# Side-chain swaps in a nanobody against a winged helix-turn-helix regulator

The target was a bacterial winged helix-turn-helix transcriptional regulator.

Target sequence: MAEASTTWTFLTNHSHVLYSIWKSPDIRVREIGALVGITERTVLNIIRELTDAGFIQVTKNGRENQYSVTADVQLRHPLEEHRSVTDLLEMLSKRDDDVTS

Starting nanobody, numbered sequentially along the chain: EVQLVESGGGVVQPGGSLRLSCAASGFTFSDYTMYWYRQAAGIERELIAAIIRDFLNVYVDSVKGRFTISRDNSENTMYLQMNSLRAEDTGLYYCARDDRSGDDYIDDDVELSWGQGTLVTVSS

The two are predicted to dock like this:
Amino acid sequence: MAEASTTWTFLTNHSHVLYSIWKSPDIRVREIGALVGITERTVLNIIRELTDAGFIQVTKNGRENQYSVTADVQLRHPLEEHRSVTDLLEMLSKRDDDVTS
Amino acid sequence: EVQLVESGGGVVQPGGSLRLSCAASGFTFSDYTMYWYRQAAGIERELIAAIIRDFLNVYVDSVKGRFTISRDNSENTMYLQMNSLRAEDTGLYYCARDDRSGDDYIDDDVELSWGQGTLVTVSS
Repeated sequence: MAEASTTWTFLTNHSHVLYSIWKSPDIRVREIGALVGITERTVLNIIRELTDAGFIQVTKNGRENQYSVTADVQLRHPLEEHRSVTDLLEMLSKRDDDVTS
Repeated sequence: EVQLVESGGGVVQPGGSLRLSCAASGFTFSDYTMYWYRQAAGIERELIAAIIRDFLNVYVDSVKGRFTISRDNSENTMYLQMNSLRAEDTGLYYCARDDRSGDDYIDDDVELSWGQGTLVTVSS
């Protein structure tokens, strides 16, 4: 039976993974999987795709991955290509001091 | 050196509530992602809720809206508030911390640091 609460989102899992890495460059694959709601295998596949496309670079630090994001490149779809990865990431950014008082 | 001690389990009727605690020591508590897992008889441990760094709290669908994860960094304690308990929630509940020992490159083989667990029994 289909779950009644299944919903779509405007941004893809690639965007969610990229944002997670940009915000926390030493984030673990398990943490990304839990955060995005996808399997660790799917996270690894997305990381490989982002790396192959030049959006991230992965460096081994012992057993951990360390990431850097190349954000000064344009988005890939023709409707989006006038904007950069930086624009996307800044839209998603959470203010650290966002306190409701 | 890392120690995680769960408490607050017990026997409760369906529809009841329990609050589990996870007292942590041996690390800088606020820096780490923390998880709650549960294990029902004959099933592998399953993630049910997590506090992911400074991102957000996540829940599996089966507990969403009923369970609330939280932490108190001043007391090095994580909590799981469980409301509207069902028989299916019966199991051994573990808190866990990412111990960063696994290899992230091919298959994520990250091991977690675990507590001993606290038993929750939901029965009429």

All structures and binding outcomes here came from prediction, and none was measured.

## Trial 1: p.Phe55Tyr + p.Ser101Arg + p.Tyr105Leu

With Tyr55 in CDR2 and Arg101 and Leu105 in CDR3, the nanobody ranked lower than the starting design, which remained the baseline. Phe55 had rested on a target patch including Tyr19, Ile27 and Leu35, Tyr105 had lain against target Lys60 and Asn65, and Ser101 had made only marginal contact. The variant could not be placed reliably, leaving the cause unclear.

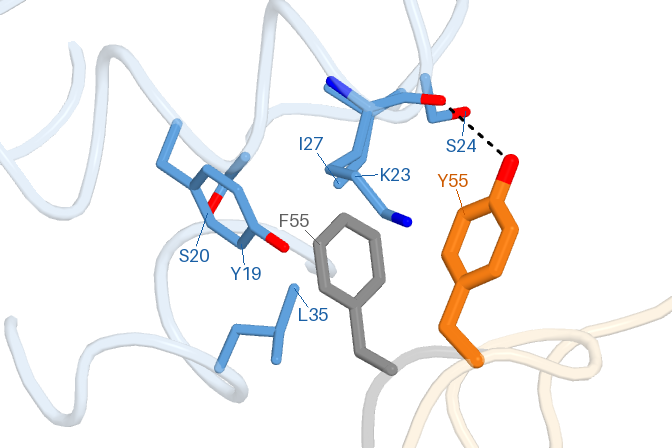
Close-up of p.Phe55Tyr, with the old side chain gray, the new one orange and target residues, including Tyr19, Ile27 and Leu35, blue. Each close-up shows one of several predicted models, with close polar atoms joined by dashes; the description keeps to bonds found in a majority of the models.

## Trial 2: p.Val58Tyr + p.Ser101Tyr + p.Tyr105Gly

Tyrosines at 58 in CDR2 and 101 in CDR3, plus glycine at 105, weakened predicted binding. Tyr101 gained contact with target Glu64, but Tyr58 only grazed target Ala34, where valine had packed. Glycine, lacking a side chain, gave up the contacts with target Lys60 and Asn65. The lost packing probably outweighed the gains.

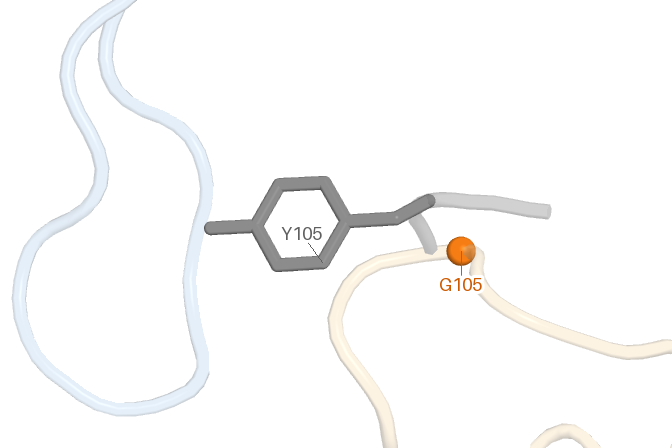
Close-up of p.Tyr105Gly, with the old binder superimposed on the new pose.

## Trial 3: p.Ile52Thr + p.Val110Thr + p.Leu112Met

The variant carrying Thr52 in CDR2 and Thr110 and Met112 in CDR3 ranked far lower. In the baseline, Ile52 touched target Leu35, while target Arg30 met the Leu112 side chain and hydrogen-bonded to the Val110 backbone. Polar threonine may suit the leucine poorly, but no dependable pose emerged to support this.

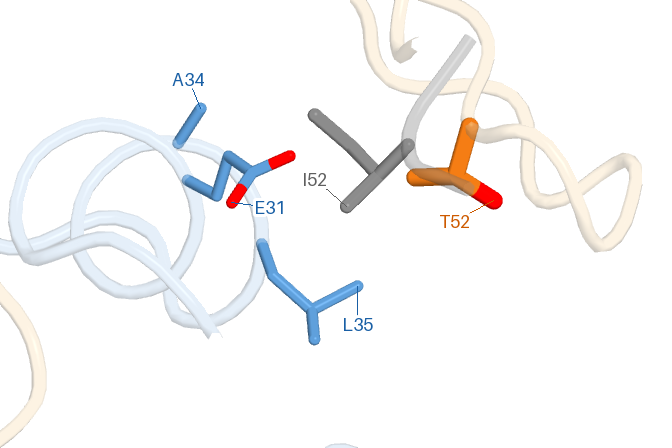
The p.Ile52Thr swap beside target Glu31, Ala34 and Leu35.

## Trial 4: p.Ile52Val + p.Tyr105Leu + p.Asp108Gln

Val52, Leu105 and Gln108 together gave stronger predicted binding and were carried forward. Val52 kept the nonpolar contact with target Leu35 and added Glu31. Leu105 settled against the target's Val58 and Asn65, while Gln108 in CDR3 made no lasting contact. Nearby, binder Asp103 gained a salt bridge to target Lys60 and a hydrogen bond to Asn65. CDR3 may have seated better, though no swap could be credited alone.

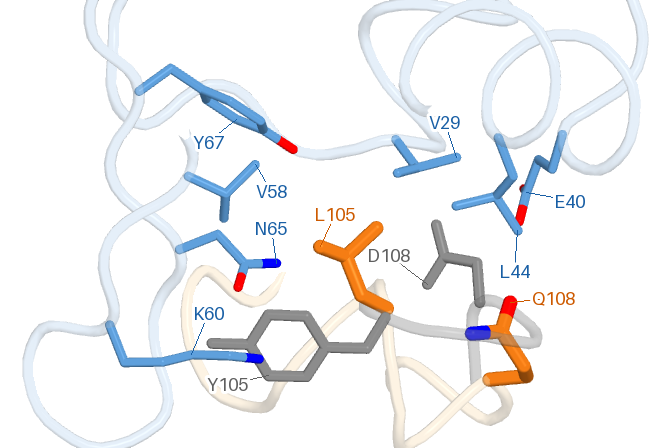
The p.Tyr105Leu + p.Asp108Gln swaps among target residues including Val29, Val58, Lys60 and Asn65.

## Trial 5: p.Arg100Ser + p.Ile106Arg + p.Asp107Ser

Placing Ser100, Arg106 and Ser107 in CDR3 made predicted binding much weaker. Ser100 gained a backbone hydrogen bond to target Arg28, and positions 106 and 107 had no steady partner before or after. The harm seemed indirect: in CDR2, Asp54 lost its salt bridge to target Lys23, and Arg53 came near the like charge of target Arg28.

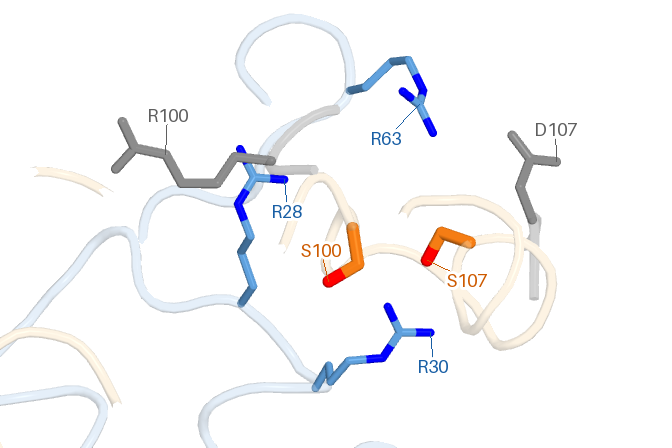
View of p.Arg100Ser + p.Asp107Ser with target Arg28, Arg30 and Arg63.

## Trial 6: p.Phe55Tyr + p.Ser101Arg + p.Glu111Asp

The combination of Tyr55, Arg101 and Asp111 ranked higher and became the baseline. In a shifted pose, Tyr55 covered less of the target than phenylalanine had, but hydrogen-bonded to its Ser24. The Arg101 backbone bonded to target Arg30, whereas serine's had bonded to Arg28. In CDR3, Asp111 and Asp98 formed salt bridges with target Arg63 and Arg30, respectively, plausibly offsetting repulsion between binder Arg101 and target Arg63.

Tyr55 and Arg101 had also appeared in the lower-ranked trial 1, so their effect seemed to depend on the surrounding sequence.

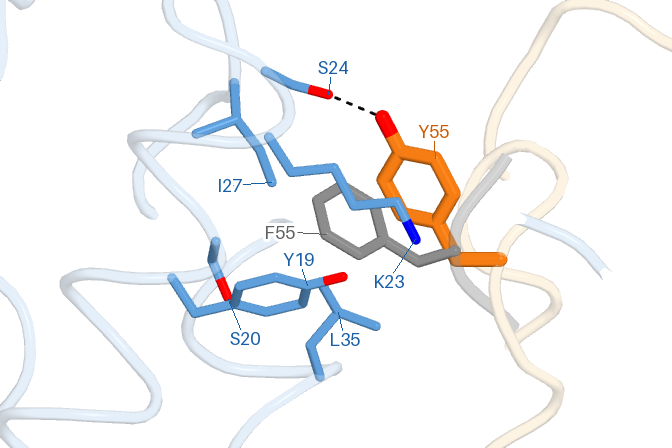
The p.Phe55Tyr swap near target residues including Lys23, Ser24 and Leu35.

## Trial 7: p.Leu56Tyr

Tyrosine in place of CDR2 Leu56 ranked far lower. Either side chain reached target Leu35, yet binder residues 100 to 102 lost their backbone hydrogen bonds to target Arg28, Arg30 and Glu64. The bulkier ring may have disturbed the seating of CDR3 from a distance.

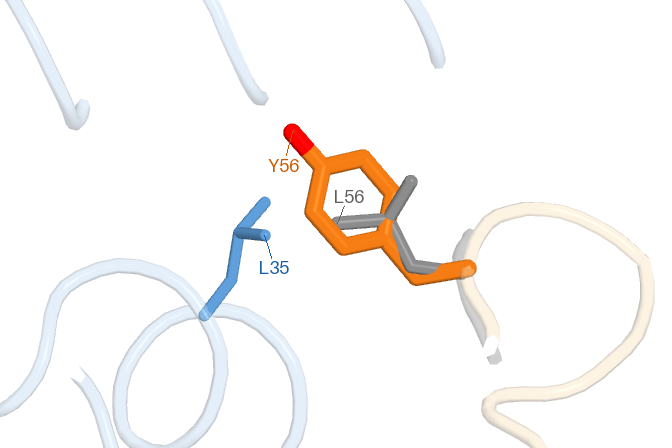
Close-up of p.Leu56Tyr with target Leu35.

## Trial 8: p.Thr33Tyr + p.Asp98Tyr + p.Asp111Ser

With Tyr33 in CDR1 and Tyr98 and Ser111 in CDR3, predicted binding was far weaker. Thr33 had hydrogen-bonded to target Glu31, and the aspartates had paired with target Arg30 and Arg63. Lost charge and added bulk were plausible causes, although the variant's placement was uncertain.

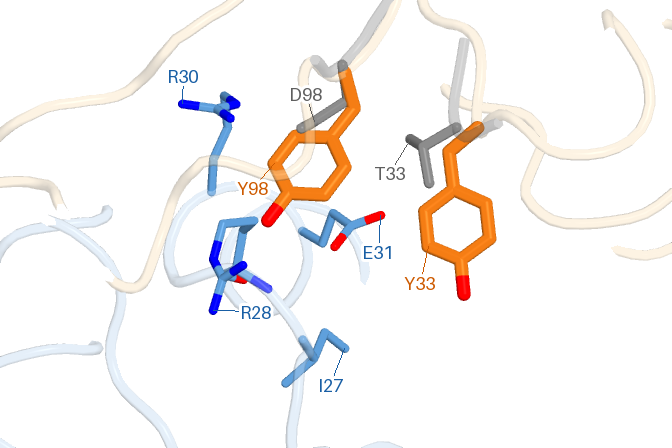
The p.Asp98Tyr + p.Thr33Tyr swaps with target Ile27, Arg28, Arg30 and Glu31.

## Trial 9: p.Asp104Trp

Exchanging CDR3 Asp104 for tryptophan dropped the design far below the baseline. The aspartate had formed a salt bridge with target Arg63, which a large neutral ring cannot reproduce. The variant had no trustworthy pose, so lost charge could not be separated from crowding.

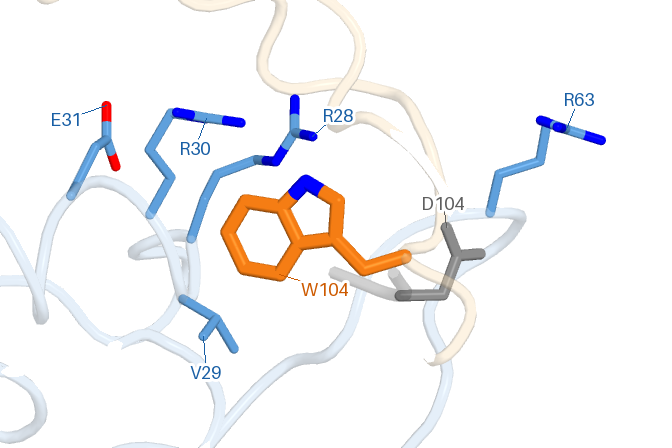
View of p.Asp104Trp with target residues including Arg28, Arg30 and Arg63.

## Trial 10: p.Tyr55Phe + p.Gly102Arg + p.Asp104Asn

Restoring Phe55 while introducing Arg102 and Asn104 weakened predicted binding greatly. The pose moved and phenylalanine recovered its broader patch. However, neutral Asn104 lacked the salt bridge to target Arg63, the backbone at 102 switched from target Glu64 to Arg28, and binder Asp103 lost its pairing with that arginine. Wider CDR2 packing apparently could not make up for the CDR3 changes.

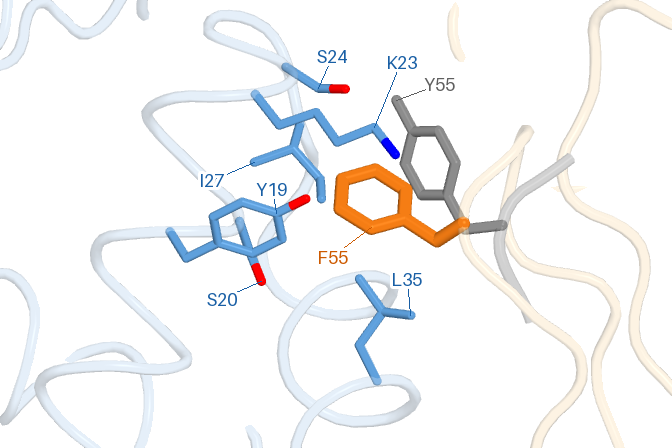
Close-up of p.Tyr55Phe with target residues including Tyr19, Ser24 and Ile27.

## Trial 11: p.Tyr55Gly + p.Leu105Tyr + p.Gln108Asp

Glycine at 55, with the original Tyr105 and Asp108 restored, ranked far lower. The binder shifted and position 55 lost its hold on the target. Leu105 had by now been lying against target Glu40, Arg41 and Leu44, but tyrosine went to Lys60 instead. Where Gln108 had hydrogen-bonded to target Glu40, aspartate brought a probably repulsive negative charge.

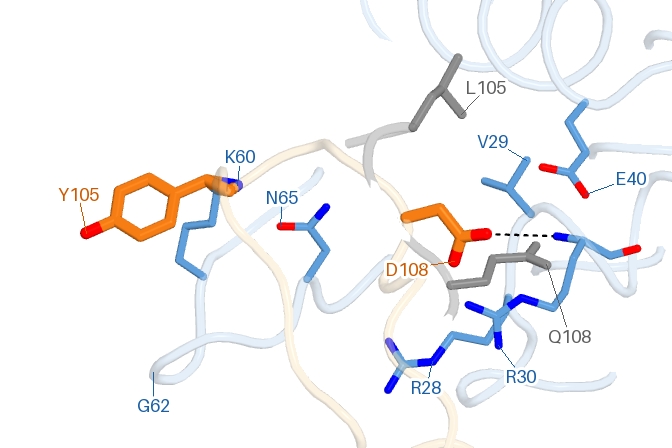
The p.Leu105Tyr + p.Gln108Asp swaps with target residues including Glu40, Lys60 and Asn65.

## Trial 12: p.Gly102Asp + p.Asp103Lys + p.Asp104Gln

Rewriting this CDR3 stretch as Asp102, Lys103 and Gln104 left predicted binding much weaker. Asp103 had paired with target Arg28 and hydrogen-bonded to the target backbone at Val29, Arg63 and Asn65. In the altered pose, Lys103 merely leaned on target Glu64 and its neighbors skimmed the surface. Reversing a charge beside the target's arginines probably contributed.

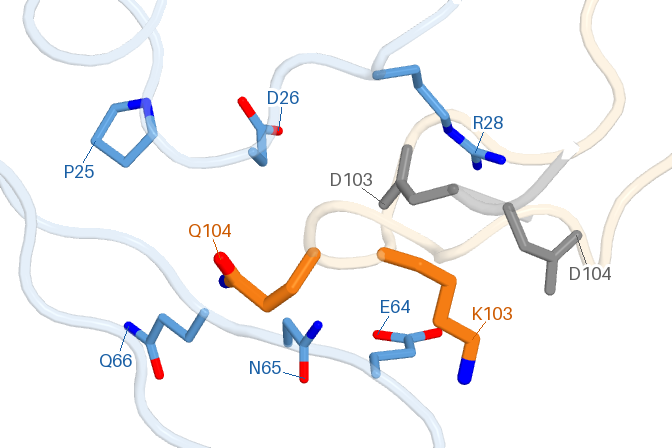
View of p.Asp103Lys + p.Asp104Gln with target residues including Arg28, Glu64 and Asn65.

## Trial 13: p.Arg100Tyr + p.Leu105Gln + p.Gln108Tyr

A CDR3 bearing Tyr100, Gln105 and Tyr108 ranked far lower. Tyr100 kept the backbone bond to target Arg28 and added packing there and on Glu64. The pose changed, however: polar Gln105 left the target helix that leucine had covered, and Tyr108 made no bond to target Glu40. These losses likely dominated.

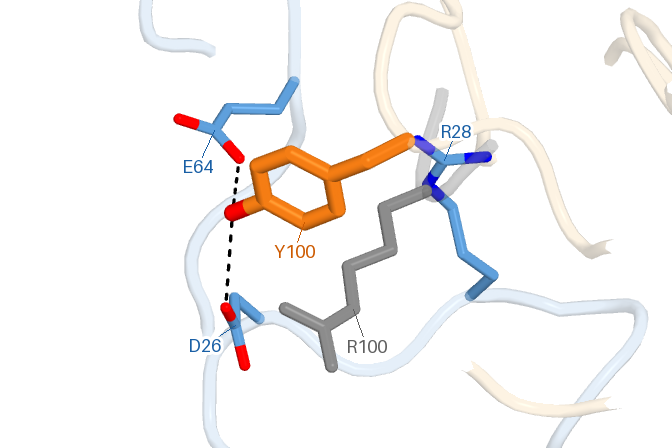
The p.Arg100Tyr swap beside target Asp26, Arg28 and Glu64.

## Trial 14: p.Asp103Gln

Glutamine at 103 was enough by itself to make predicted binding far weaker. Longer than aspartate and uncharged, it could not keep the salt bridge to target Arg28 and may have fitted the nearby backbone poorly. This reading rested on the baseline's contacts, since the variant could not be positioned with confidence.

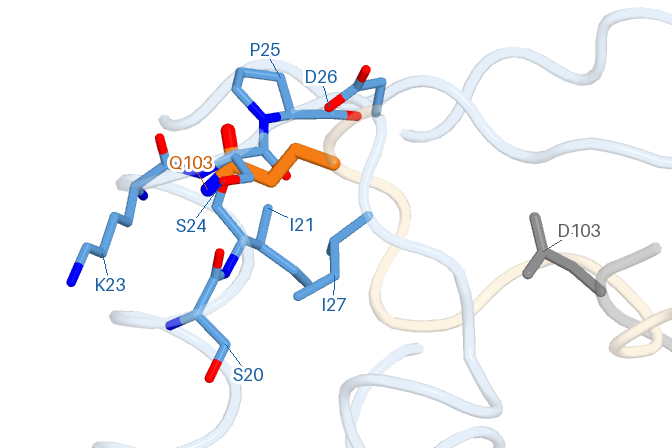
View of p.Asp103Gln with target residues including Lys23, Ser24 and Asp26.

## Trial 15: p.Val58Phe

Enlarging the binder's Val58 to phenylalanine sent the design far down the ranking. Valine had sat against Ala34 on a target helix. No reliable complex was modelled, but the result suggested little room for a ring, consistent with the tyrosine in trial 2.

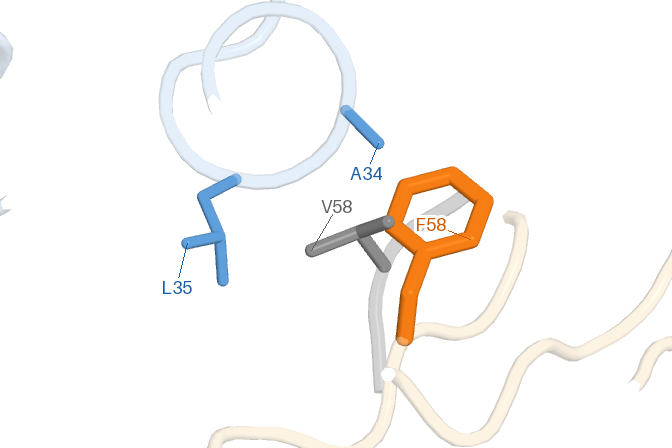
Close-up of p.Val58Phe with target Ala34 and Leu35.

## Trial 16: p.Phe29Leu

Leucine in place of CDR1 Phe29 strengthened predicted binding, and the swap joined the baseline. Neither side chain had a persistent target contact. The binder's Val58 newly reached target Leu35, which may reflect a small loop adjustment, but the contacts did not directly explain the gain.

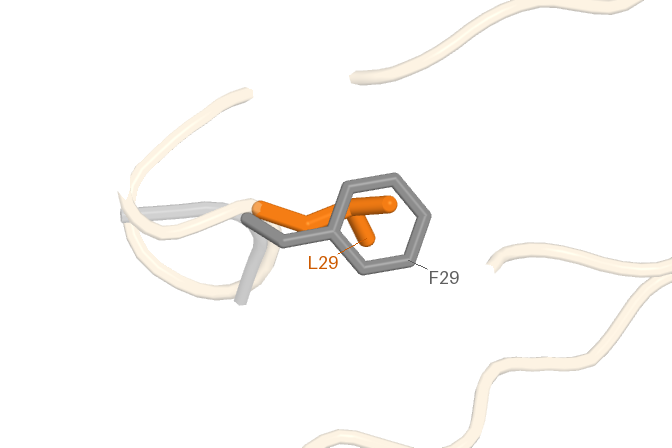
Close-up of p.Phe29Leu, with no target residue near enough to draw.

## Trial 17: p.Arg101Tyr + p.Asp103Val + p.Leu112Glu

With Tyr101, Val103 and Glu112 in CDR3, the design ranked far lower. Arg101 and Leu112 had engaged target Arg30, and Asp103 had held its polar network around target Arg28. The pose moved, none of the replacements kept a steady contact, and binder Asp98 and Asp104 lost their salt bridges. Given trial 14, removing Asp103 probably played a part.

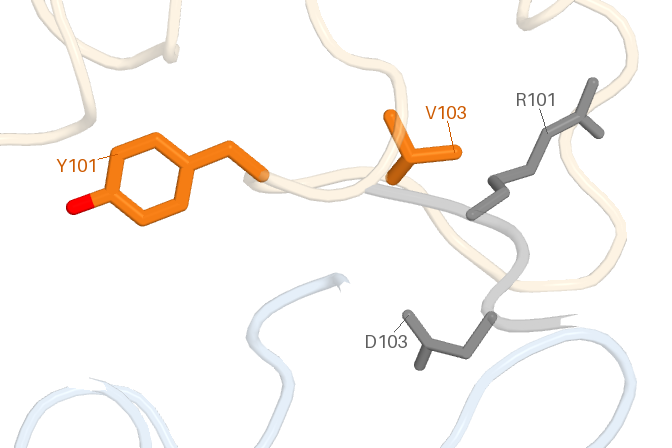
View of p.Arg101Tyr + p.Asp103Val, with the old binder superimposed on the new pose and no target residue near enough to draw.

## The final design

The best design came from trial 16 and ranked far higher than the start. It carried p.Phe29Leu + p.Ile52Val + p.Phe55Tyr + p.Ser101Arg + p.Tyr105Leu + p.Asp108Gln + p.Glu111Asp, and its interface was predicted with confidence.

Final sequence: EVQLVESGGGVVQPGGSLRLSCAASGFTLSDYTMYWYRQAAGIERELIAAIVRDYLNVYVDSVKGRFTISRDNSENTMYLQMNSLRAEDTGLYYCARDDRRGDDLIDQDVDLSWGQGTLVTVSS

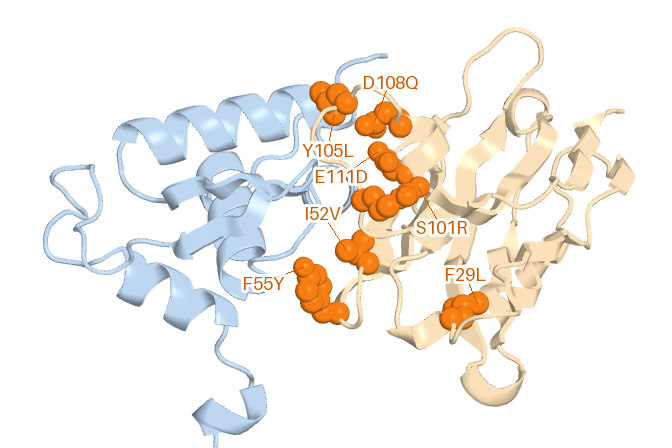
The final complex, with the target pale blue, the binder pale orange and side chains that differ from the start as orange spheres.

## What the predictions favored

The predictions favored short acidic side chains in CDR3 facing the target's arginines: Asp98 at Arg30, Asp103 at Arg28, and Asp104 and Asp111 at Arg63. Single swaps gave the clearest support for Asp103 and Asp104. Binder residues 100 to 102 added backbone hydrogen bonds. Combined swaps pointed to an aliphatic residue at 105 against the target helix bearing Leu44, and a neutral amide at 108 beside target Glu40.

Around target Ala34 and Leu35, the preferred binder residues were the modestly sized, nonpolar Val52, Leu56 and Val58, with an aromatic ring at 55. Binder Thr33 hydrogen-bonded to target Glu31, and Arg53, which was never varied, paired with target Asp26 and Glu31.

The changes to avoid, by these predictions, were aromatic rings at 56 or 58 and loss of the CDR3 aspartates that met the arginines. Negative charge near target Glu40 also looked unfavorable, though less certainly. Extra local packing did not rescue any variant in which the polar network of CDR3 came apart.